Reading the interface of a minibinder against the APLF FHA-like domain

The target is the FHA-like domain of mouse aprataxin and PNK-like factor (APLF).

Target sequence: MPSDFFLQPLDGGPRVPVGPGQTVIGRGPLLGITDKRVSRRHAILEVVDSQLRIKPIHRNPCFYQSSEKSQHSPMETQVWSQLHPGDSFSLLLDKYAFRVFSAESEVE

Starting binder sequence: GPLNLERAKRLLERLAAAPLSPEMRVYRNILRTAIHRLYNPAEVAAEDGDAEEASRYTEYVLRFLRRRAYRWLREQEEGGKSEDESAAEADDAQ

The two are predicted to dock like this:
């Protein structure tokens, strides 16, 4: 099944496709993260109706930066937030940041 | 350490006394959770398996939140009255 969205690690690693429905992200093989400060169940991504959203679920907060702003901010835990193409999020304050792309944004 | 915890608690008191923007309410909530984790290393070890590393990161996040929150508080005070209290706030932001 082709993915509507994918994540681009900002450290330059390979992009990661995000499948439909819910995907738990964190420490593990999907994102290649071994850092114990990141939980194995750190956040949930959800793709539904061609939209991507994220729910942080660990006590260490995730951080968000919209494509239109220069600063990132902490995300509220246990609350869904929409991620638009061009936005970024990170699993730690200073590390494991990802930019969101949709399949349509690849046309560029 | 204990000084970081004391500074974080003073910041919580300052934020409780002000009408908060939605973003600052998130900061307050994360600050409260971070303080709880630093007071309860046994619970952190049960959840994460490495309380020392988790505490060091939590203190790093606390310093970031304190800098952003004190910057916001200065902006509220400058909007209402102009006072030069930045030296004490800069020390707490460290």
């Amino acid at each position: 099944m082709p993915s509507d969205f994918f994540l681009q690690p900002l450290d330059g690693g390979p992009r990661v496709p995000v499948g439909p429905g819910q995907t738990v992200i964190g420490r593990g093989p999907l994102l290649g993260i071994t850092d114990k400060r990141v939980s194995r169940r750190h956040a949930i991504l959800e793709v539904v109706d061609s939209q991507l959203r994220i729910k942080p679920i660990h006590r260490n907060p995730c951080f968000y930066q919209s494509s239109e702003k220069s600063q990132h901010s902490p995300m509220e835990t246990q609350v869904w937030s929409q991620l638009h193409p061009g936005d970024s999020f990170s699993l730690l304050l200073d590390k494991y940041a990802f930019r969101v792309f949709s399949a349509e944004s690849e046309v560029e | 350490g204990p000084l970081n915890l004391e500074r974080a608690k003073r910041l919580l008191e300052r934020l409780a006394a002000a009408p908060l923007s939605p973003e600052m309410r998130v900061y307050r909530n994360i600050l409260r959770t971070a303080i709880h984790r630093l007071y309860n290393p046994a619970e952190v070890a049960a959840e994460d398996g490495d309380a020392e590393e988790a505490s060091r990161y939590t203190e790093y996040v606390l310093r970031f939140l304190r800098r952003r929150a004190y910057r916001w508080l200065r902006e509220q005070e400058e909007g209402g009255k102009s006072e030069d209290e930045s030296a004490a706030e800069a020390d707490d932001a460290q």

Nothing here has been measured in an experiment: the structures and the effects on binding are all computed predictions.

The first design makes the edit I30H in helix 2 of the binder, where the isoleucine rests against the target's loop prolines P61 and P74. Predicted affinity rises. The histidine keeps both proline contacts and adds a hydrogen bond to the backbone of target M75. The likely advantage is that a flat, polar ring can pack and hydrogen bond at once, whereas isoleucine can only pack. This design becomes the incumbent, the best so far and the base for further edits.

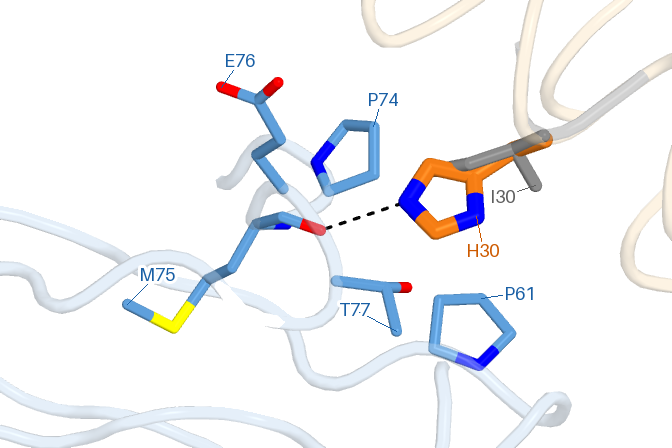
Binder edit I30H beside target P61, P74, M75, E76 and T77, with the old side chain gray, the new one orange and the target's residues blue. Throughout, dashed lines are the polar contacts of just the one model drawn; the text counts only contacts that most of the models share.

The next design combines Y27V and R37Q, both in helix 2. Binder Y27 lies against target P74, and binder R37 against target R59, another positive residue. The ranking hardly moves, and the incumbent stays. Valine still reaches P74 and glutamine still meets R59, which gains a salt bridge with binder D48 and loses its contact with binder T33. Removing a close pair of like charges brings no net benefit in this combination.

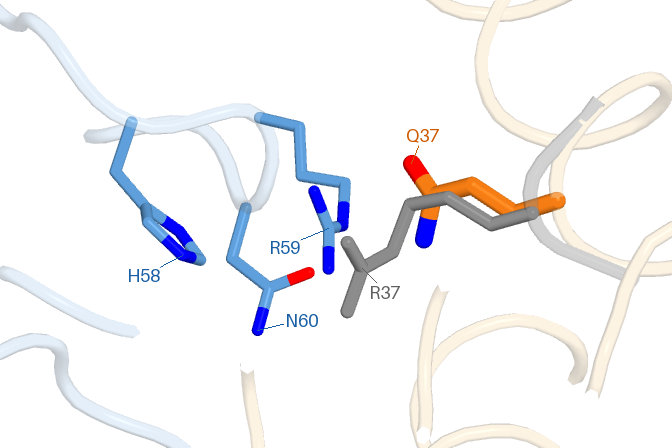
Binder edit R37Q with target H58, R59 and N60.

R37Q now comes with Y57F in helix 4. Binder R37 adjoins target R59, while binder Y57 nestles among target R37, N60, L92 and L93 and hydrogen bonds to the L93 backbone. This is a far poorer predicted binder, and it is set aside. Glutamine keeps the R59 contact, but phenylalanine, lacking the hydroxyl, loses both the bond and the packing with L93. Other contacts shift too, with binder V44 meeting target R59. Since R37Q was tolerated alongside Y27V, the missing hydroxyl is the likelier cause, although Y57F is not tested alone.

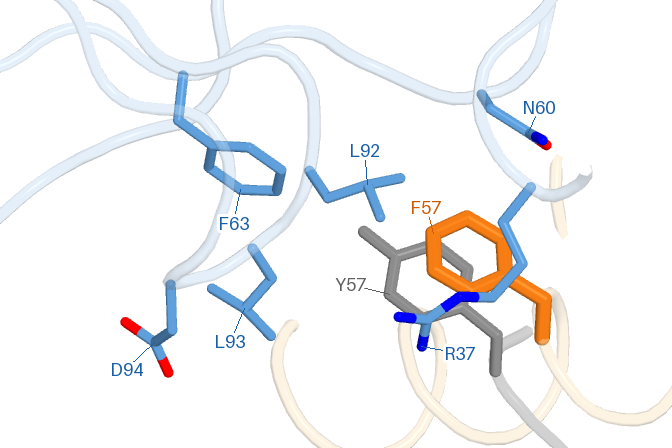
Binder edit Y57F among target R37, N60, F63, L92, L93 and D94.

G1N alters the binder's first residue, which has no lasting contact with the target, and Y60M replaces a helix 4 tyrosine lying on target L93 and D94. Predicted affinity is about the same, so neither edit is kept. Methionine covers the same residues, and N1 stays free. Binder position 60 does not seem to need an aromatic ring.

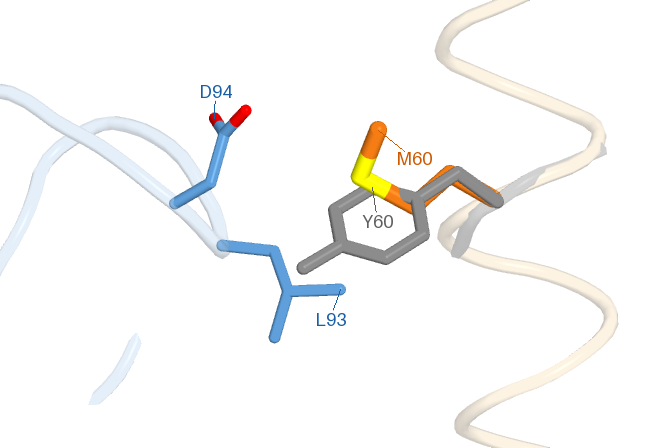
Binder edit Y60M with target L93 and D94.

E53K reverses a charge in helix 4, where the glutamate touches target R37 and sits near the negative target D35. The design ranks level with the incumbent and is not adopted. Lysine also touches target R37, and binder R68 loses its hydrogen bond to the backbone of target H72. Repulsion from D35 has plausibly just been exchanged for repulsion from the arginine.

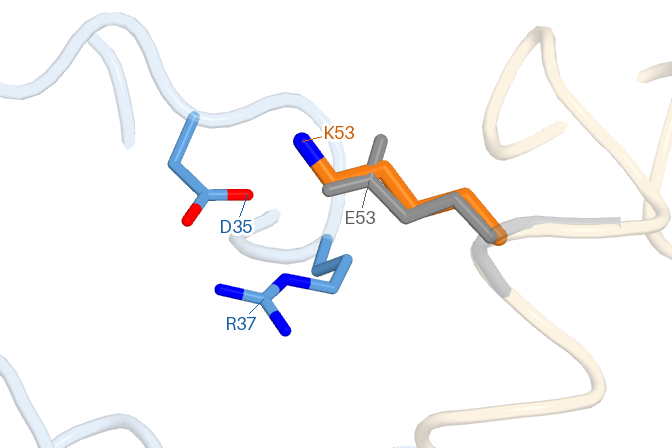
Binder edit E53K with target D35 and R37.

D48E in helix 3 is paired with Y60K in helix 4. The aspartate only grazes target K36, and the tyrosine covers target L93 and D94. Predicted affinity rises slightly, and both edits enter the incumbent. The longer glutamate lies along target K36 and R37 and hydrogen bonds to target N60, as binder R37 now also does. Lysine keeps the L93 contact and forms a salt bridge with D94. Better reach and complementary charge could each help, but their shares cannot be separated.

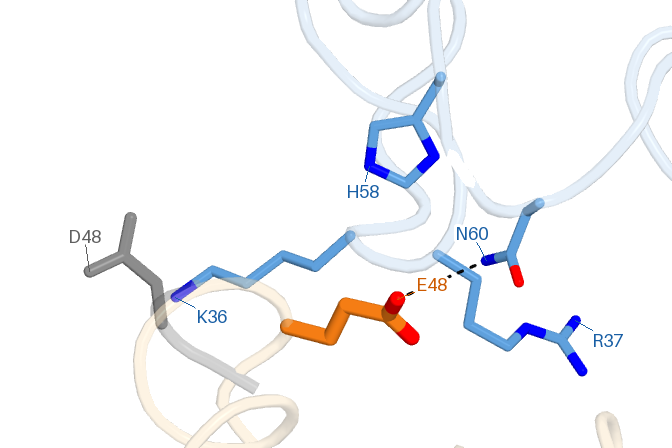
Binder edit D48E near target K36, R37, H58 and N60, with the old binder laid onto the new pose.

On this incumbent, E53K is combined with S55R, also in helix 4. Binder E53 now has a salt bridge with target R37, while S55 makes no steady contact. The design ranks far worse and is dropped. It cannot be placed on the target with confidence, so there are no new contacts to interpret. Extra positive charge near the target's K36 and R37 is one possible cause, but that is conjecture.

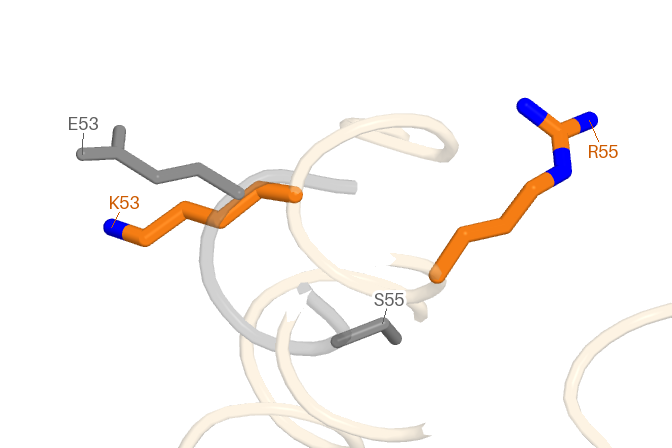
Binder edits E53K and S55R, with the old binder laid onto the new pose and no target residue near enough to draw.

V61L and R68T both change helix 4. The valine touches target L93, and the arginine brushes target Q71 and H72. Predicted affinity holds steady, as does the incumbent. Leucine meets target P61 instead, and threonine has no lasting partner. Target R59 trades its salt bridge with binder E47 for one with E43. One nonpolar contact may be standing in for another, and the light touch of R68 seems dispensable.

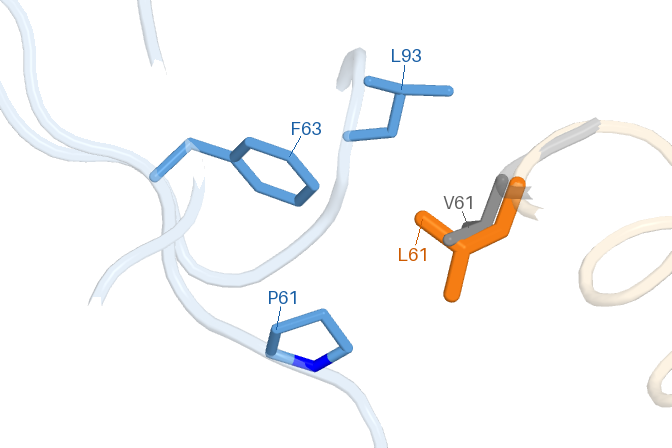
Binder edit V61L with target P61, F63 and L93.

Y27V and E53D shorten two side chains: the tyrosine on target P74 and the glutamate paired with target R37. The result is neither a better nor a poorer predicted binder, and it is not carried forward. Valine now only skims P74, while aspartate preserves the salt bridge. Target R59 loses binder E47 but gains a hydrogen bond from binder H36, so small losses and gains may cancel.

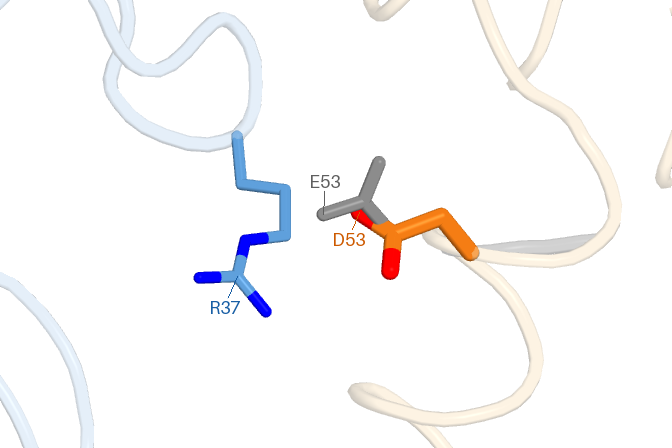
Binder edit E53D beside target R37.

The next design carries H30I and E53Y. The histidine sits on target P61 and P74 and bonds to the M75 backbone, and the glutamate pairs with target R37. The ranking is essentially unchanged, so the incumbent keeps H30 and E53. Isoleucine retains the proline contacts without the hydrogen bond, while tyrosine hydrogen bonds to target D35 and R37. Because I30H helped on its own, the tyrosine may be offsetting its reversal, or the histidine may matter less in this background. A neutral pair need not mean two neutral edits.

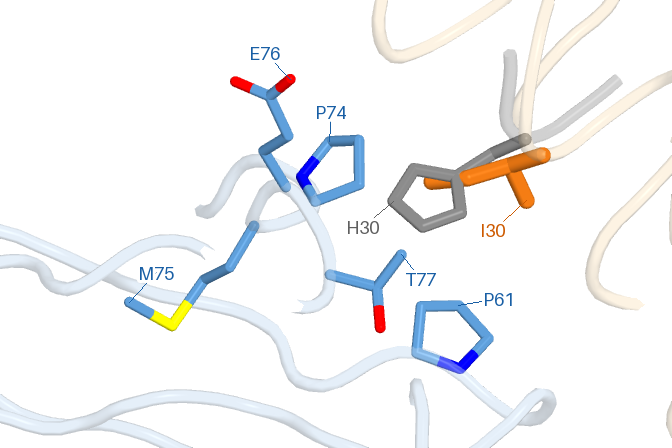
Binder edit H30I with target P61, P74, M75, E76 and T77.

E53F and K60M put nonpolar side chains where the binder has salt bridges to target R37 and D94, respectively. Predicted affinity shows little change, and the incumbent stands. Phenylalanine leans on target R37, and methionine on target L93 and D94. Packing may make up for the lost charge pairs, which are often worth little when water competes for them.

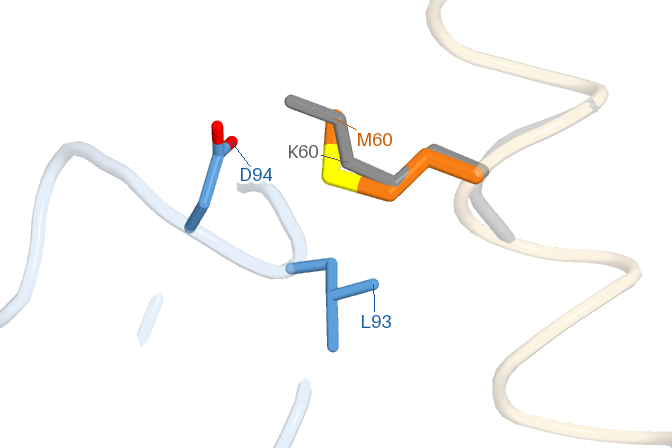
Binder edit K60M with target L93 and D94.

N40H changes a binder loop residue with no steady target partner, and K60A trims the lysine that meets target L93 and D94. This design ranks about the same and is not kept. Histidine makes no lasting contact, and alanine scarcely reaches L93. The lysine's salt bridge therefore looks inessential, which cautions against crediting it for the earlier gain with D48E.

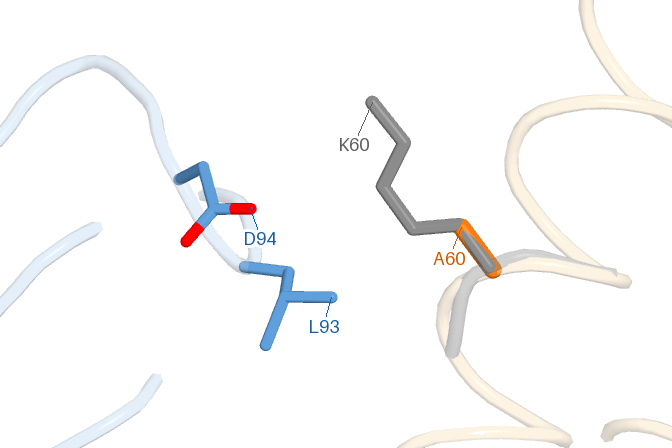
Binder edit K60A with target L93 and D94.

E53K is now made alone on the current incumbent, replacing the glutamate that pairs with target R37. Predicted affinity is little altered, and E53 stays. Lysine lies against that arginine despite their shared charge. The same incumbent fared far worse with E53K and S55R together, so that fall points to S55R, either by itself or in combination with the lysine.

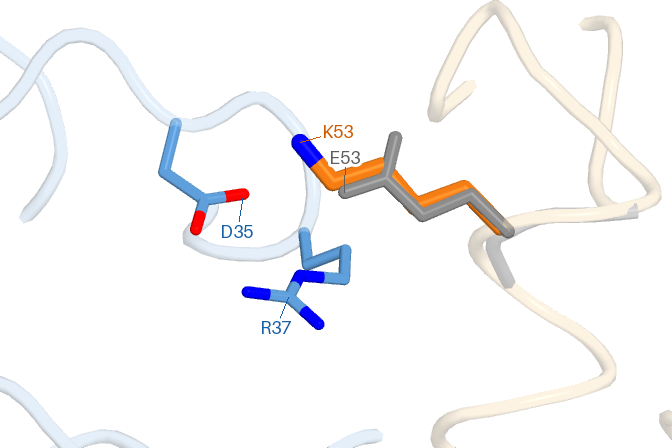
Binder edit E53K near target D35 and R37.

A16D in helix 1 and D91E in the binder's tail alter residues with no persistent target contact. The design ties with the incumbent, which is retained. Neither new side chain engages the target. Elsewhere, target R59 again switches from binder E47 to E43, and binder V61 leaves target L93, apparently at little net cost.

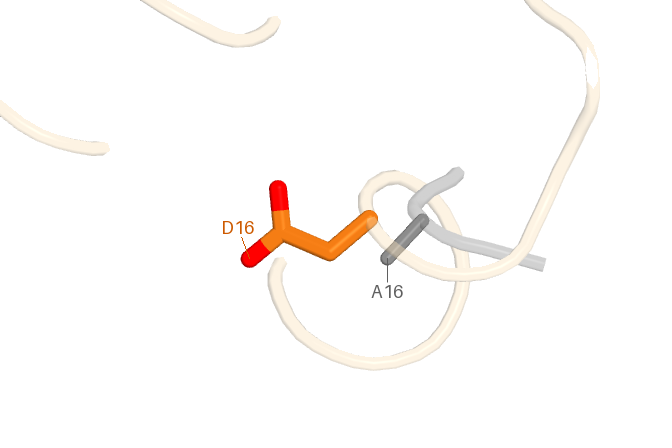
Binder edit A16D, with no target residue close enough to draw.

F64M replaces a helix 4 ring that sits against target F63, on a strand, and the target's loop residues H72 and L93. It is a comparable predicted binder, and F64 remains. Methionine keeps F63 and L93 and touches target P74 in place of H72. This patch seems to accept a sizeable nonpolar side chain, whether aromatic or flexible.

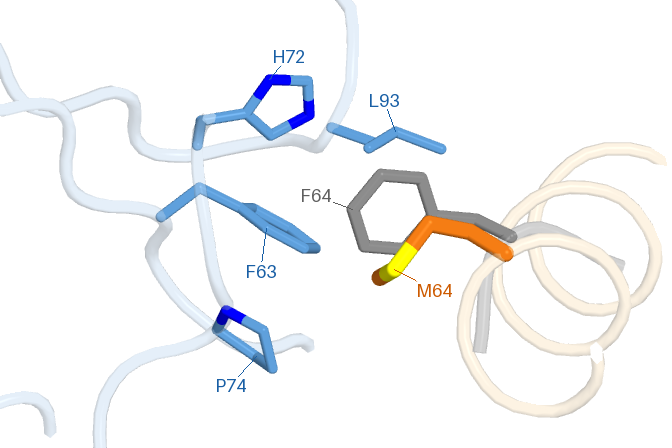
Binder edit F64M among target F63, H72, P74 and L93.

A69L in helix 4 and A88E in the tail replace two alanines, neither in regular contact with the target. The design ranks slightly better and becomes the incumbent, carrying both edits. The new side chains have no steady target partners either, so the contacts do not explain the gain.

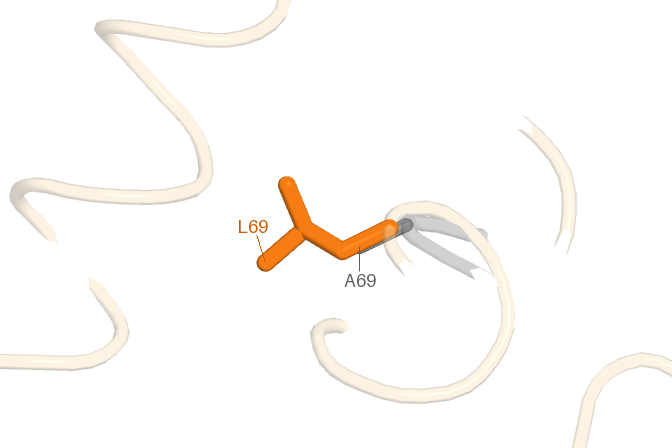
Binder edit A69L, with no target residue close enough to draw.

R71T exchanges a helix 4 arginine that only just reaches target Q71. Predicted affinity stays about where it was, and the edit is left behind. Threonine makes no steady contact, while binder E53 settles against target R37 and binder E47 stops packing against target H58. The arginine's glancing contact probably contributes little.

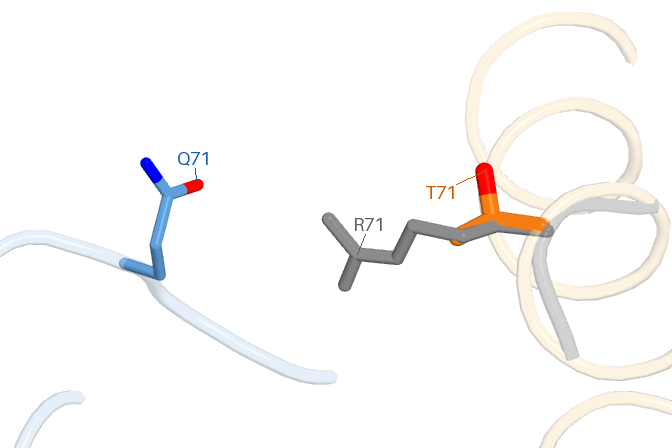
Binder edit R71T beside target Q71.

E53K is paired with E88A. In this incumbent, E53 lightly brushes target R37, and E88 has no stable target contact. The design ranks on a par with the incumbent and does not replace it. Lysine again rests against the like-charged target R37, and alanine stays free. This hints that E88 is not needed for the earlier slight gain, though the accompanying edit prevents a clean comparison.

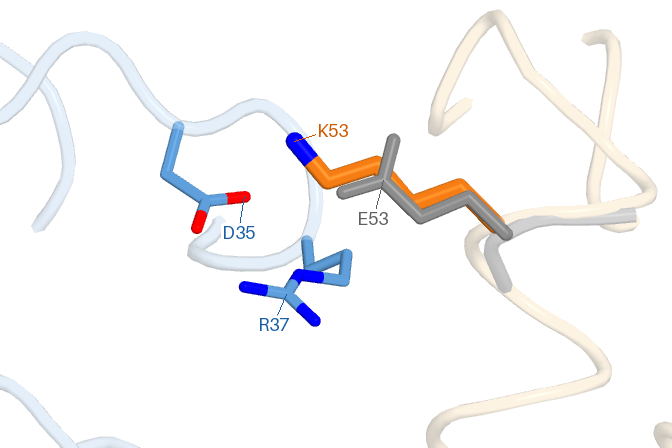
Binder edit E53K alongside target D35 and R37.

The best design overall is the incumbent carrying I30H, D48E, Y60K, A69L and A88E. It ranks far better than the start, and its interface is predicted with confidence.

Final binder sequence: GPLNLERAKRLLERLAAAPLSPEMRVYRNHLRTAIHRLYNPAEVAAEEGDAEEASRYTEKVLRFLRRRLYRWLREQEEGGKSEDESAEEADDAQ

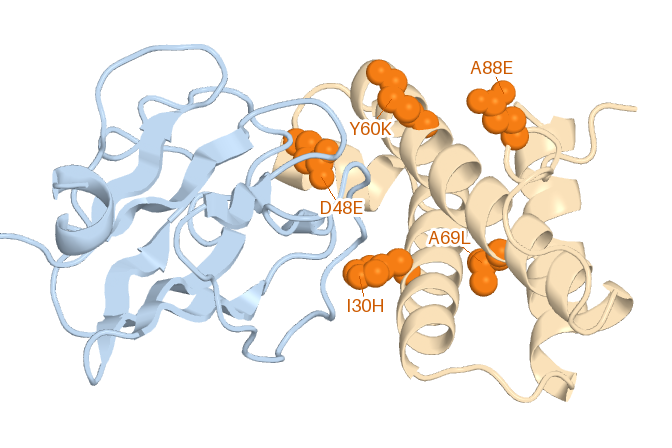
The whole final complex, with the target pale blue, the binder pale orange and the side chains that differ from the start as orange spheres.

The predictions favor a binder whose side chains pack against the target's loops while hydrogen bonding to their backbone. Tyrosine at binder position 57 does this among target R37, N60, L92 and L93, bonding to L93. Histidine at position 30 does it at target P61 and P74, bonding to M75, and is the only edit to improve the ranking on its own. Nonpolar residues at binder positions 61 and 64 cover the patch around target F63 and L93, with some freedom of shape.

Around this core, the predictions slightly favor glutamate at binder position 48, reaching target K36, R37 and N60, together with lysine at 60 beside target D94, although designs with methionine or alanine at 60 rank similarly. They also slightly favor binder L69 with E88, for no visible reason. Binder positions 27 and 53 tolerate varied side chains, and target R59 accepts different acidic partners. The changes to avoid are those in the two designs where predicted affinity falls steeply: removing the hydroxyl of binder Y57, tested with R37Q, and placing arginine at binder position 55, tested with E53K.